# Side-chain replacements in a nanobody designed against UPF0235 protein DRG39_03275

The target was UPF0235 protein DRG39_03275 from a Deltaproteobacteria bacterium.

Target sequence: MALLRVRVIPKASKQQIIREGDRVKIKLVSPPQDGRANKELKQLLSKRLKIPKSNIKIVSGEHFREKNISIHGLSLEEILERLG

Starting nanobody, numbered sequentially along the chain: QVQLQESGGGLVQPGGSLRLSCAASGRISGNYVSSWFRQAPGKEREFVAVANWRKGIIFYADSVQGRFTVSRDDAKNTVYLQMNSLKPEDTAVYYCAIEAYPGGDGYHAYWGQGTQVTVSA

Here is the predicted structure of the unmutated complex.
Amino acid sequence: MALLRVRVIPKASKQQIIREGDRVKIKLVSPPQDGRANKELKQLLSKRLKIPKSNIKIVSGEHFREKNISIHGLSLEEILERLG
Amino acid sequence: QVQLQESGGGLVQPGGSLRLSCAASGRISGNYVSSWFRQAPGKEREFVAVANWRKGIIFYADSVQGRFTVSRDDAKNTVYLQMNSLKPEDTAVYYCAIEAYPGGDGYHAYWGQGTQVTVSA
């Protein structure tokens, strides 16, 4: 289980993942309200990392742009490689 | 508004233990997230631990894994950081942070003022 640090930018024109060292910036199309951006975030990570959404949980920053995400089944190094 | 007050810091010898407390002055639900950070002079602020009490998820920085333990007492509106096997490298000001809904104010992040921990022979 690894802890991934993410900065989310909602209401973007398209989805985009940008690696910034040990942190990842993620542009999402959804607005931040009603958990929509958070749902899109988990869906995007699940697809890109090829793991079930149930292995992805927001640990902190649920309502903020800066988030810590727990990811089960991969090391942080593996996660950053697959996103990069 | 919620105010956080850290306590329990002090001077301790290497190998010793301290327990830090972070008491919240206002109401917070039992569904909050608590975090600990530390900052030594001339260094960047460093993540120590995070606990999502609703989801039951706790993470520690690699440098403290196995030595530090987070806990809470909801009746006292207080979170704790138990620090065992302290090393000189643990010397820093320790800050707590809480993300919560304090009645009526929406979802907020709150920070304490910090408490000094000094580990020296």

All structures and effects on binding reported here were computed, and none was measured experimentally.

## CDR3 and CDR2 at the target's loop and N-terminus

With methionine in place of the nanobody's Glu99 and phenylalanine in place of its Tyr107, the predicted interaction was severely undermined. In CDR3 of the starting design, Glu99 had rested against target Ser60 and Phe64 and hydrogen-bonded to the backbone of Gly61, while Tyr107 lay against target His63 and Phe64. The variant could not be placed reliably on the target. Methionine cannot reproduce a carboxylate's hydrogen bonding, which was a plausible cause, although the loss of the tyrosine hydroxyl was not tested separately. The starting design remained the running best.

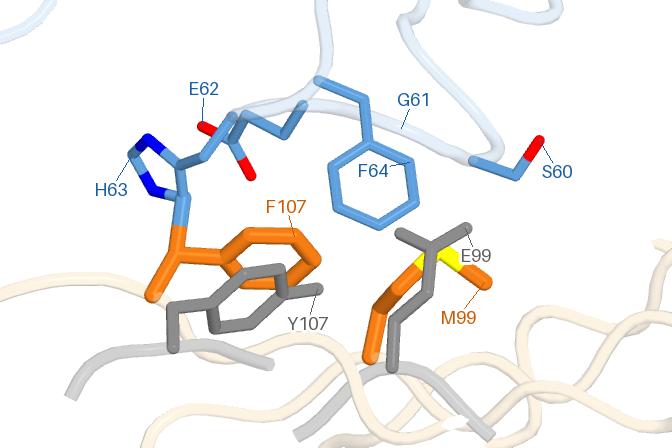
Methionine in place of Glu99 and phenylalanine in place of Tyr107 near target Ser60 to Phe64, with old side chains gray, new ones orange and target residues blue. These views use one predicted model apiece and draw its polar contacts as dashes; the description keeps to bonds found in a majority of the models.

When leucine was introduced in place of Lys55 and glycine in place of His108, the modelled complex was tighter. In CDR2, Lys55 had hydrogen-bonded to the backbone of target Ile58, whereas leucine lay against target Lys57. A nonpolar side chain may suit the hydrocarbon stem of that lysine while avoiding a pairing of like charges. Position 108 only grazed target Phe64 before and after, and the nanobody's Tyr101 gained a hydrogen bond to target Glu62. This design could not apportion the gain, and both replacements entered the running best.

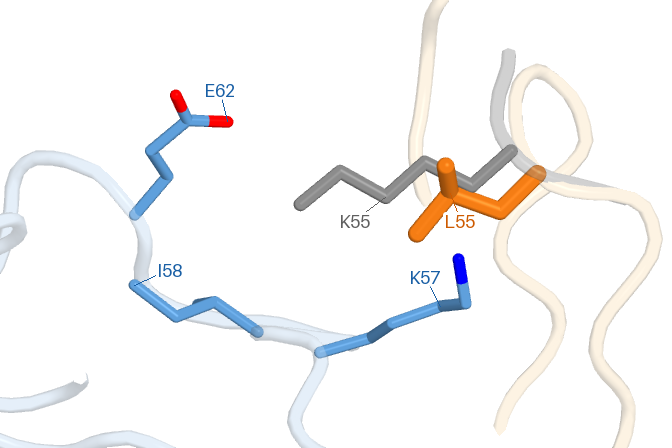
Leucine in place of Lys55, with target Lys57, Ile58 and Glu62.

For leucine in place of Arg54 and alanine in place of Gly108, the model indicated essentially unaltered binding. Neither side chain at CDR2 position 54 held a steady contact, and alanine, like glycine, merely brushed target Phe64. The nanobody's Tyr101 lost its hydrogen bond to target Glu62 and its packing against His63 at no evident cost. Neither replacement was kept.

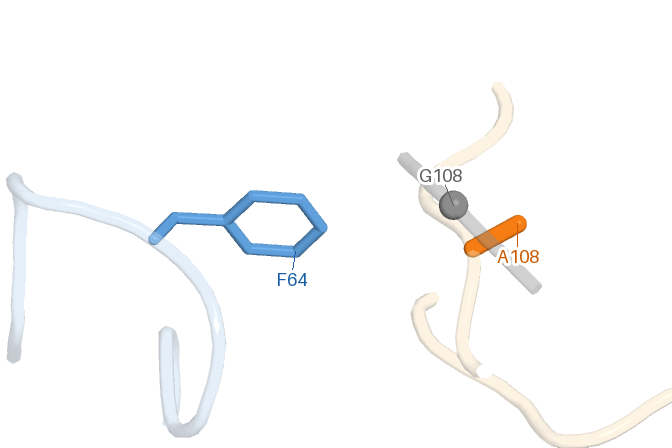
Alanine in place of Gly108, with target Phe64.

With methionine in place of Tyr107 and proline in place of Ala109, the computed interaction was largely undisturbed. Methionine gave up the tyrosine's packing on target His63 and only just reached Phe64, while proline preserved the alanine's contact with Phe64. The bond from the nanobody's Tyr101 to target Glu62 was again absent. An aromatic ring at position 107 thus appeared dispensable, at least alongside proline at 109. The running best was unchanged.

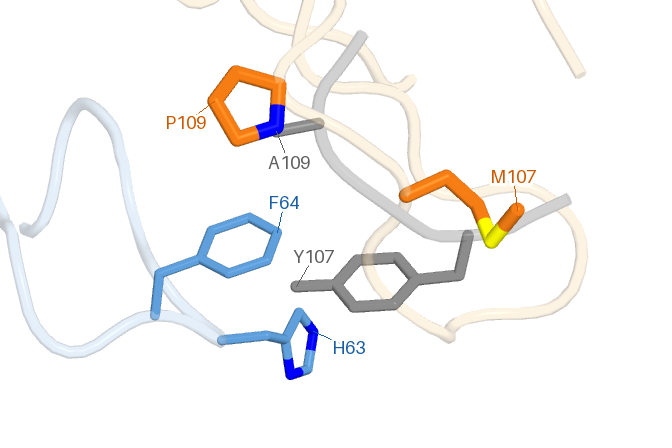
Methionine in place of Tyr107 and proline in place of Ala109, with target His63 and Phe64.

When tyrosine was introduced in place of Phe59, serine in place of Tyr107 and asparagine in place of Gly108, the predicted complex was much weaker. In CDR2, Phe59 had covered target Met1, Ala2, Leu3 and Ser70. Tyrosine retained the N-terminal contacts but lost Ser70, and the nanobody's Ile57 now reached target Met1. Serine at 107 contacted target His63 but no longer Phe64, which asparagine at 108 scarcely met. Each replacement added polarity near hydrophobic target groups, a possible reason for the decline, but none could be singled out and none was retained.

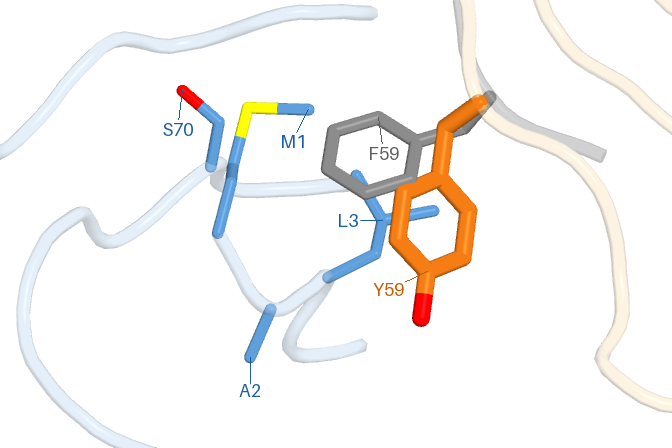
Tyrosine in place of Phe59, with target Met1, Ala2, Leu3 and Ser70.

For phenylalanine in place of Arg54 and valine in place of Phe59, the model indicated greatly impaired binding. No dependable arrangement of the complex emerged. Arg54 had made no steady contact, whereas Phe59 had spanned the target's N-terminal residues and Ser70, a surface that valine was probably too short to cover. An effect of the new ring at position 54 could not be excluded. The pair was discarded.

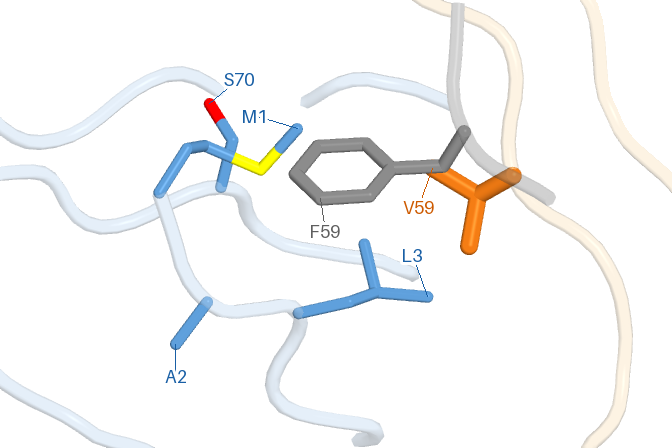
Valine in place of Phe59, with target Met1, Ala2, Leu3 and Ser70.

With leucine in place of Tyr107 and methionine in place of Gly108, the modelled interaction was undermined. Leucine kept the contact with target His63 but lost Phe64, and methionine found no lasting partner where glycine had grazed that ring. The nanobody's Tyr101 also lost its bond to target Glu62. Reduced coverage of Phe64 may have contributed, and added hydrophobic bulk at 108 did not make up for it. Neither replacement was carried forward.

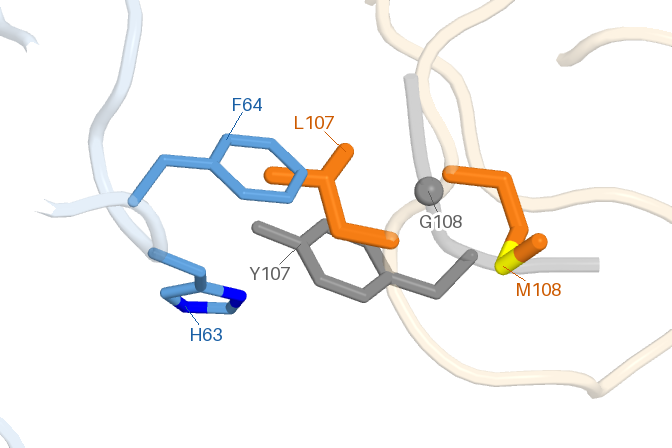
Leucine in place of Tyr107 and methionine in place of Gly108, with target His63 and Phe64.

When arginine was introduced in place of Ala109, the predicted complex was tighter. Both residues packed against target Phe64, but arginine offers a longer surface and a cationic group that can interact favorably with an aromatic ring. Its charge may also have suited the nearby target Glu66, although no salt bridge was seen. The gain came despite loss of the bond between the nanobody's Tyr101 and target Glu62, suggesting that this bond mattered little. Arg109 joined the running best.

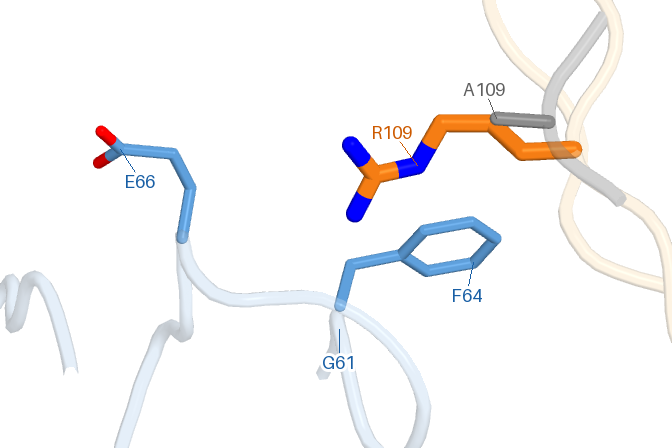
Arginine in place of Ala109, with target Gly61, Phe64 and Glu66.

## The surface around target Val59

For serine in place of Asn52 in CDR2, the model indicated impaired binding. Asparagine had both packed against target Val59 and hydrogen-bonded to its backbone, whereas the shorter serine kept only the packing. Elsewhere, the nanobody's Leu55 left target Lys57 and its Glu99 left target Ser60. Target Glu62 gained a salt bridge from Arg54 and a backbone hydrogen bond from Glu99, but these did not compensate. The asparagine amide therefore seemed to hold CDR2 in position along the target strand, and it was retained.

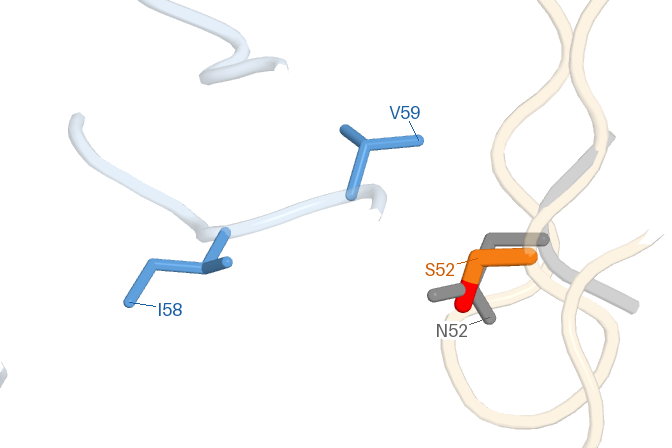
Serine in place of Asn52, with target Ile58 and Val59.

With valine in place of Asn52, tryptophan in place of Gly108 and histidine in place of Arg109, the computed interaction was severely undermined. The model found no trustworthy binding geometry. Valine has no side-chain group to bond with the backbone of target Val59, tryptophan could have crowded CDR3 beside target Phe64, and histidine lacks the reach and steady charge of arginine. Any of these might have contributed, and the running best stood.

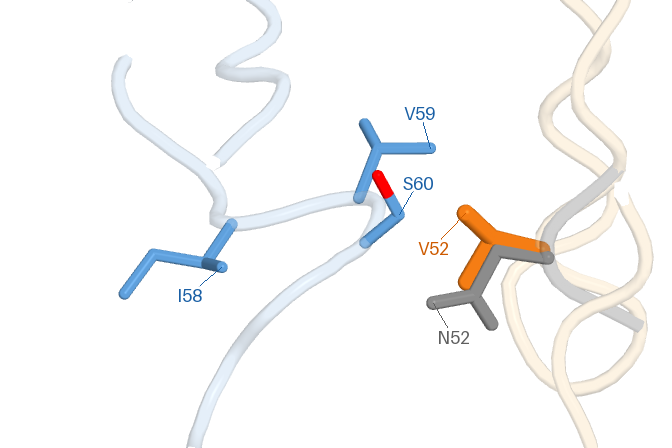
Valine in place of Asn52, laid onto the earlier design's pose, with target Ile58, Val59 and Ser60.

When asparagine was introduced in place of Ile57, the modelled complex was weaker. Both side chains contacted target Val59, but a polar amide was presumably a poorer partner for its methyl groups than the branched hydrocarbon of isoleucine. The nanobody's Phe59 also gained contact with target Val59 and lost it with Ala2, suggesting a local rearrangement. Ile57 was kept.

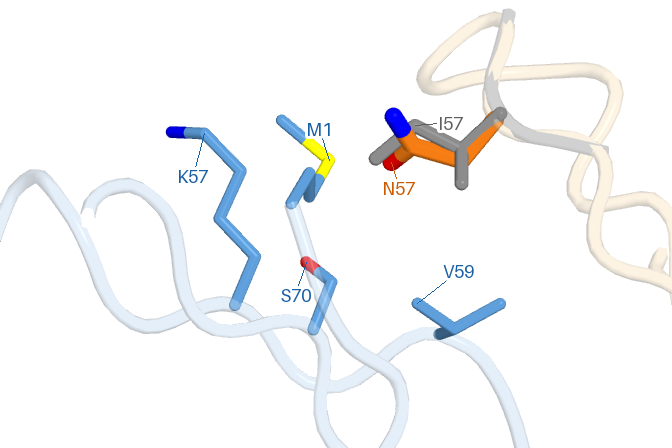
Asparagine in place of Ile57, with target Met1, Lys57, Val59 and Ser70.

For histidine in place of Asn52 and serine in place of Ile57, the model indicated greatly impaired binding. The variant had no credible position on the target. Both original residues had engaged target Val59. Histidine can form hydrogen bonds, but its ring may not have matched the geometry of the asparagine amide, and serine offered little nonpolar surface. The result agreed with the earlier single replacements at these positions, and neither change was adopted.

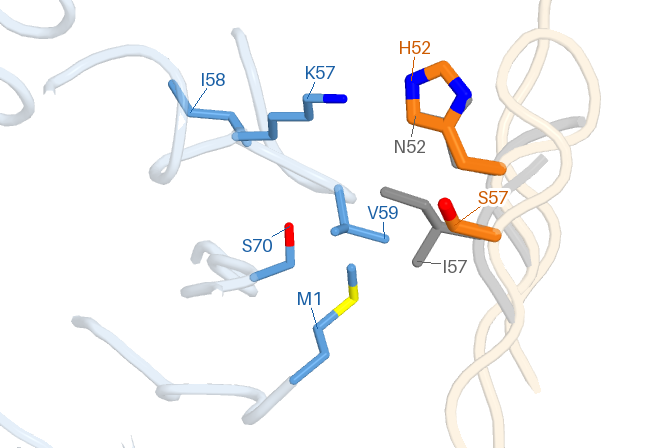
Serine in place of Ile57 and histidine in place of Asn52, laid onto the earlier design's pose, with target Met1, Lys57, Ile58, Val59 and Ser70.

With isoleucine in place of Val50, glycine in place of Asp105 and proline in place of Tyr107, the predicted interaction was reinforced. In CDR2, isoleucine kept the valine's contact with target Val59 and extended to target Asn68. In CDR3, position 105 had no stable contact in either form, and proline lay against both target His63 and Phe64, as tyrosine had. Fuller packing at 50, removal of a charge at 105 or a stiffer loop at 107 could each have helped, but their effects were not separated. All three entered the running best.

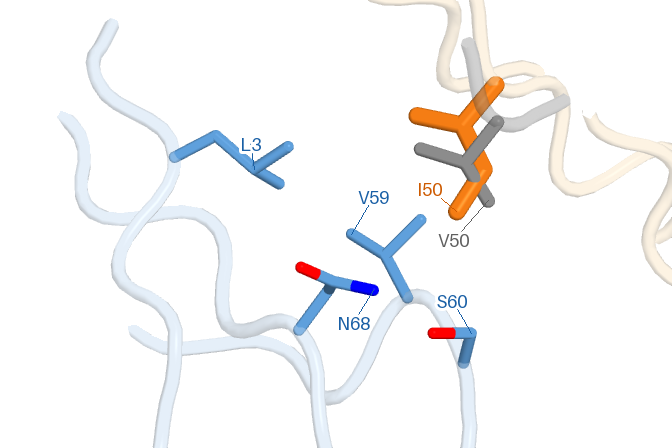
Isoleucine in place of Val50, with target Leu3, Val59, Ser60 and Asn68.

When lysine was reintroduced in place of Leu55, the computed complex was weaker. By this stage leucine only skimmed target Lys57 and Ile58. Lysine restored the hydrogen bond to the backbone of target Ile58, but the nanobody's Asn52 lost its packing against target Val59. The bond may not have repaid that disturbance and the placement of a positive charge near target Lys57. This reversal supported a contribution from leucine to the earlier gain, and Leu55 stayed.

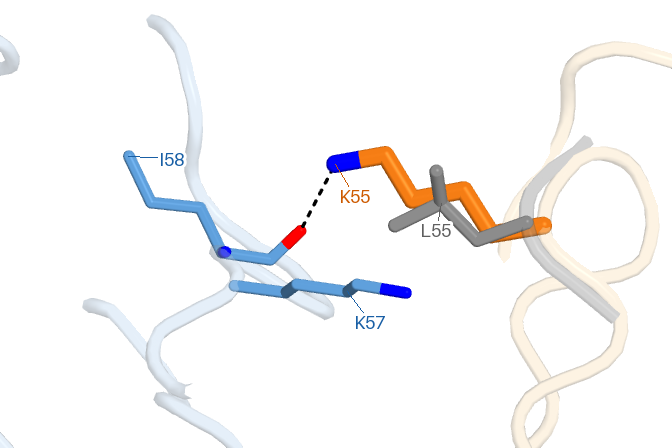
Lysine in place of Leu55, with target Lys57 and Ile58.

## CDR1 and the neighbors of target Glu62 and His63

For glycine in place of Ser29, the model indicated essentially unaltered binding. Neither residue at this CDR1 position made a steady contact with the target, so the lost hydroxyl had no apparent role at the interface. The running best kept its serine.

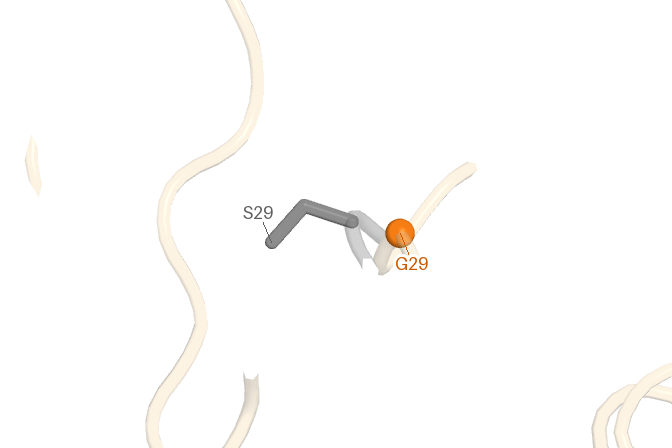
Glycine in place of Ser29, with no target residue close enough to be drawn.

With valine in place of Tyr101, the predicted interaction was largely undisturbed. Tyrosine had packed against target His63 and hydrogen-bonded to it, whereas valine made no lasting contact. The nanobody's Glu99 gained a hydrogen bond to the backbone of target Glu62. Either this offset the loss or the tyrosine had contributed little. The replacement was not adopted.

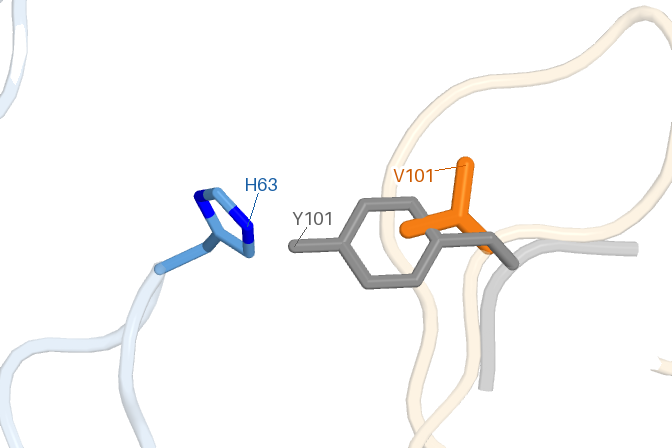
Valine in place of Tyr101, with target His63.

When lysine was introduced in place of Arg54, the modelled complex was no different to any clear degree. In the running best, arginine now formed a salt bridge with target Glu62, which lysine did not maintain despite its equal charge. That bridge had come and gone between designs and probably added little, as is common for ion pairs exposed to water. Arg54 was left in place.

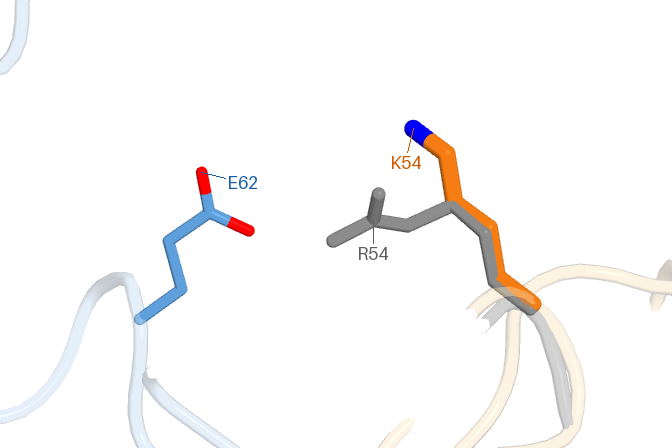
Lysine in place of Arg54, with target Glu62.

## The complete interface

The best design overall carried isoleucine in place of Val50, leucine in place of Lys55, glycine in place of Asp105, proline in place of Tyr107, glycine in place of His108 and arginine in place of Ala109. It was predicted to bind far better than the starting nanobody, and its interface was modelled with confidence. In this complex, the nanobody's Arg109 also hydrogen-bonded to the backbone of target Glu66, and its Ile57 rested against target Lys57.

Final sequence: QVQLQESGGGLVQPGGSLRLSCAASGRISGNYVSSWFRQAPGKEREFVAIANWRLGIIFYADSVQGRFTVSRDDAKNTVYLQMNSLKPEDTAVYYCAIEAYPGGGGPGRYWGQGTQVTVSA

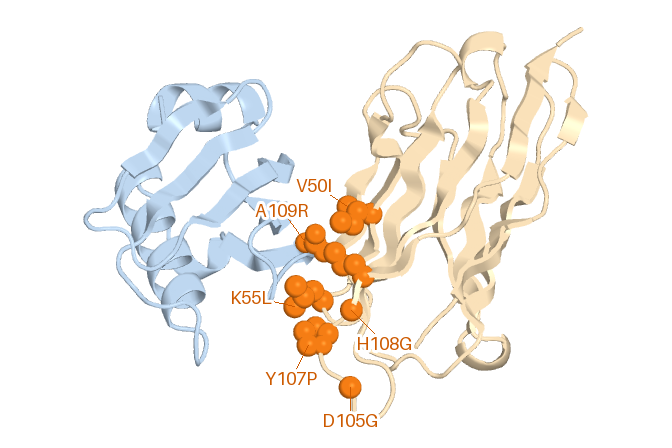
The whole final complex, with the target pale blue, the nanobody pale orange and side chains that differ from the start as orange spheres.

Along the target strand from Lys57 to Ser60, the predictions favored a backbone hydrogen bond set among nonpolar side chains. The nanobody's Asn52 supplied that bond to target Val59, and every design that replaced it fared worse. Isoleucine was preferred to asparagine at nanobody position 57 and leucine to lysine at 55, while isoleucine at 50 was part of an improved combination. At the target's N-terminus, the predictions favored keeping the nanobody's Phe59, although it was only replaced alongside other residues. Its Phe47 on target Leu3 and Val33 on target Ser60 were never varied.

At the target loop from Gly61 to Phe64, the favored arrangement had nanobody Glu99 bonded to the backbone, arginine at 109 against Phe64, a small residue at 108, and a residue at 107, such as proline, that met both His63 and Phe64. The evidence for positions 99, 107 and 108 came only from combined replacements. Side-chain contacts with target Glu62 and His63 from nanobody positions 54 and 101 appeared optional. The predictions argued against giving up the backbone hydrogen bonds from positions 52 and 99, placing a polar side chain at 57 or lysine at 55 and, less certainly, shrinking position 59 or adding bulk at 108.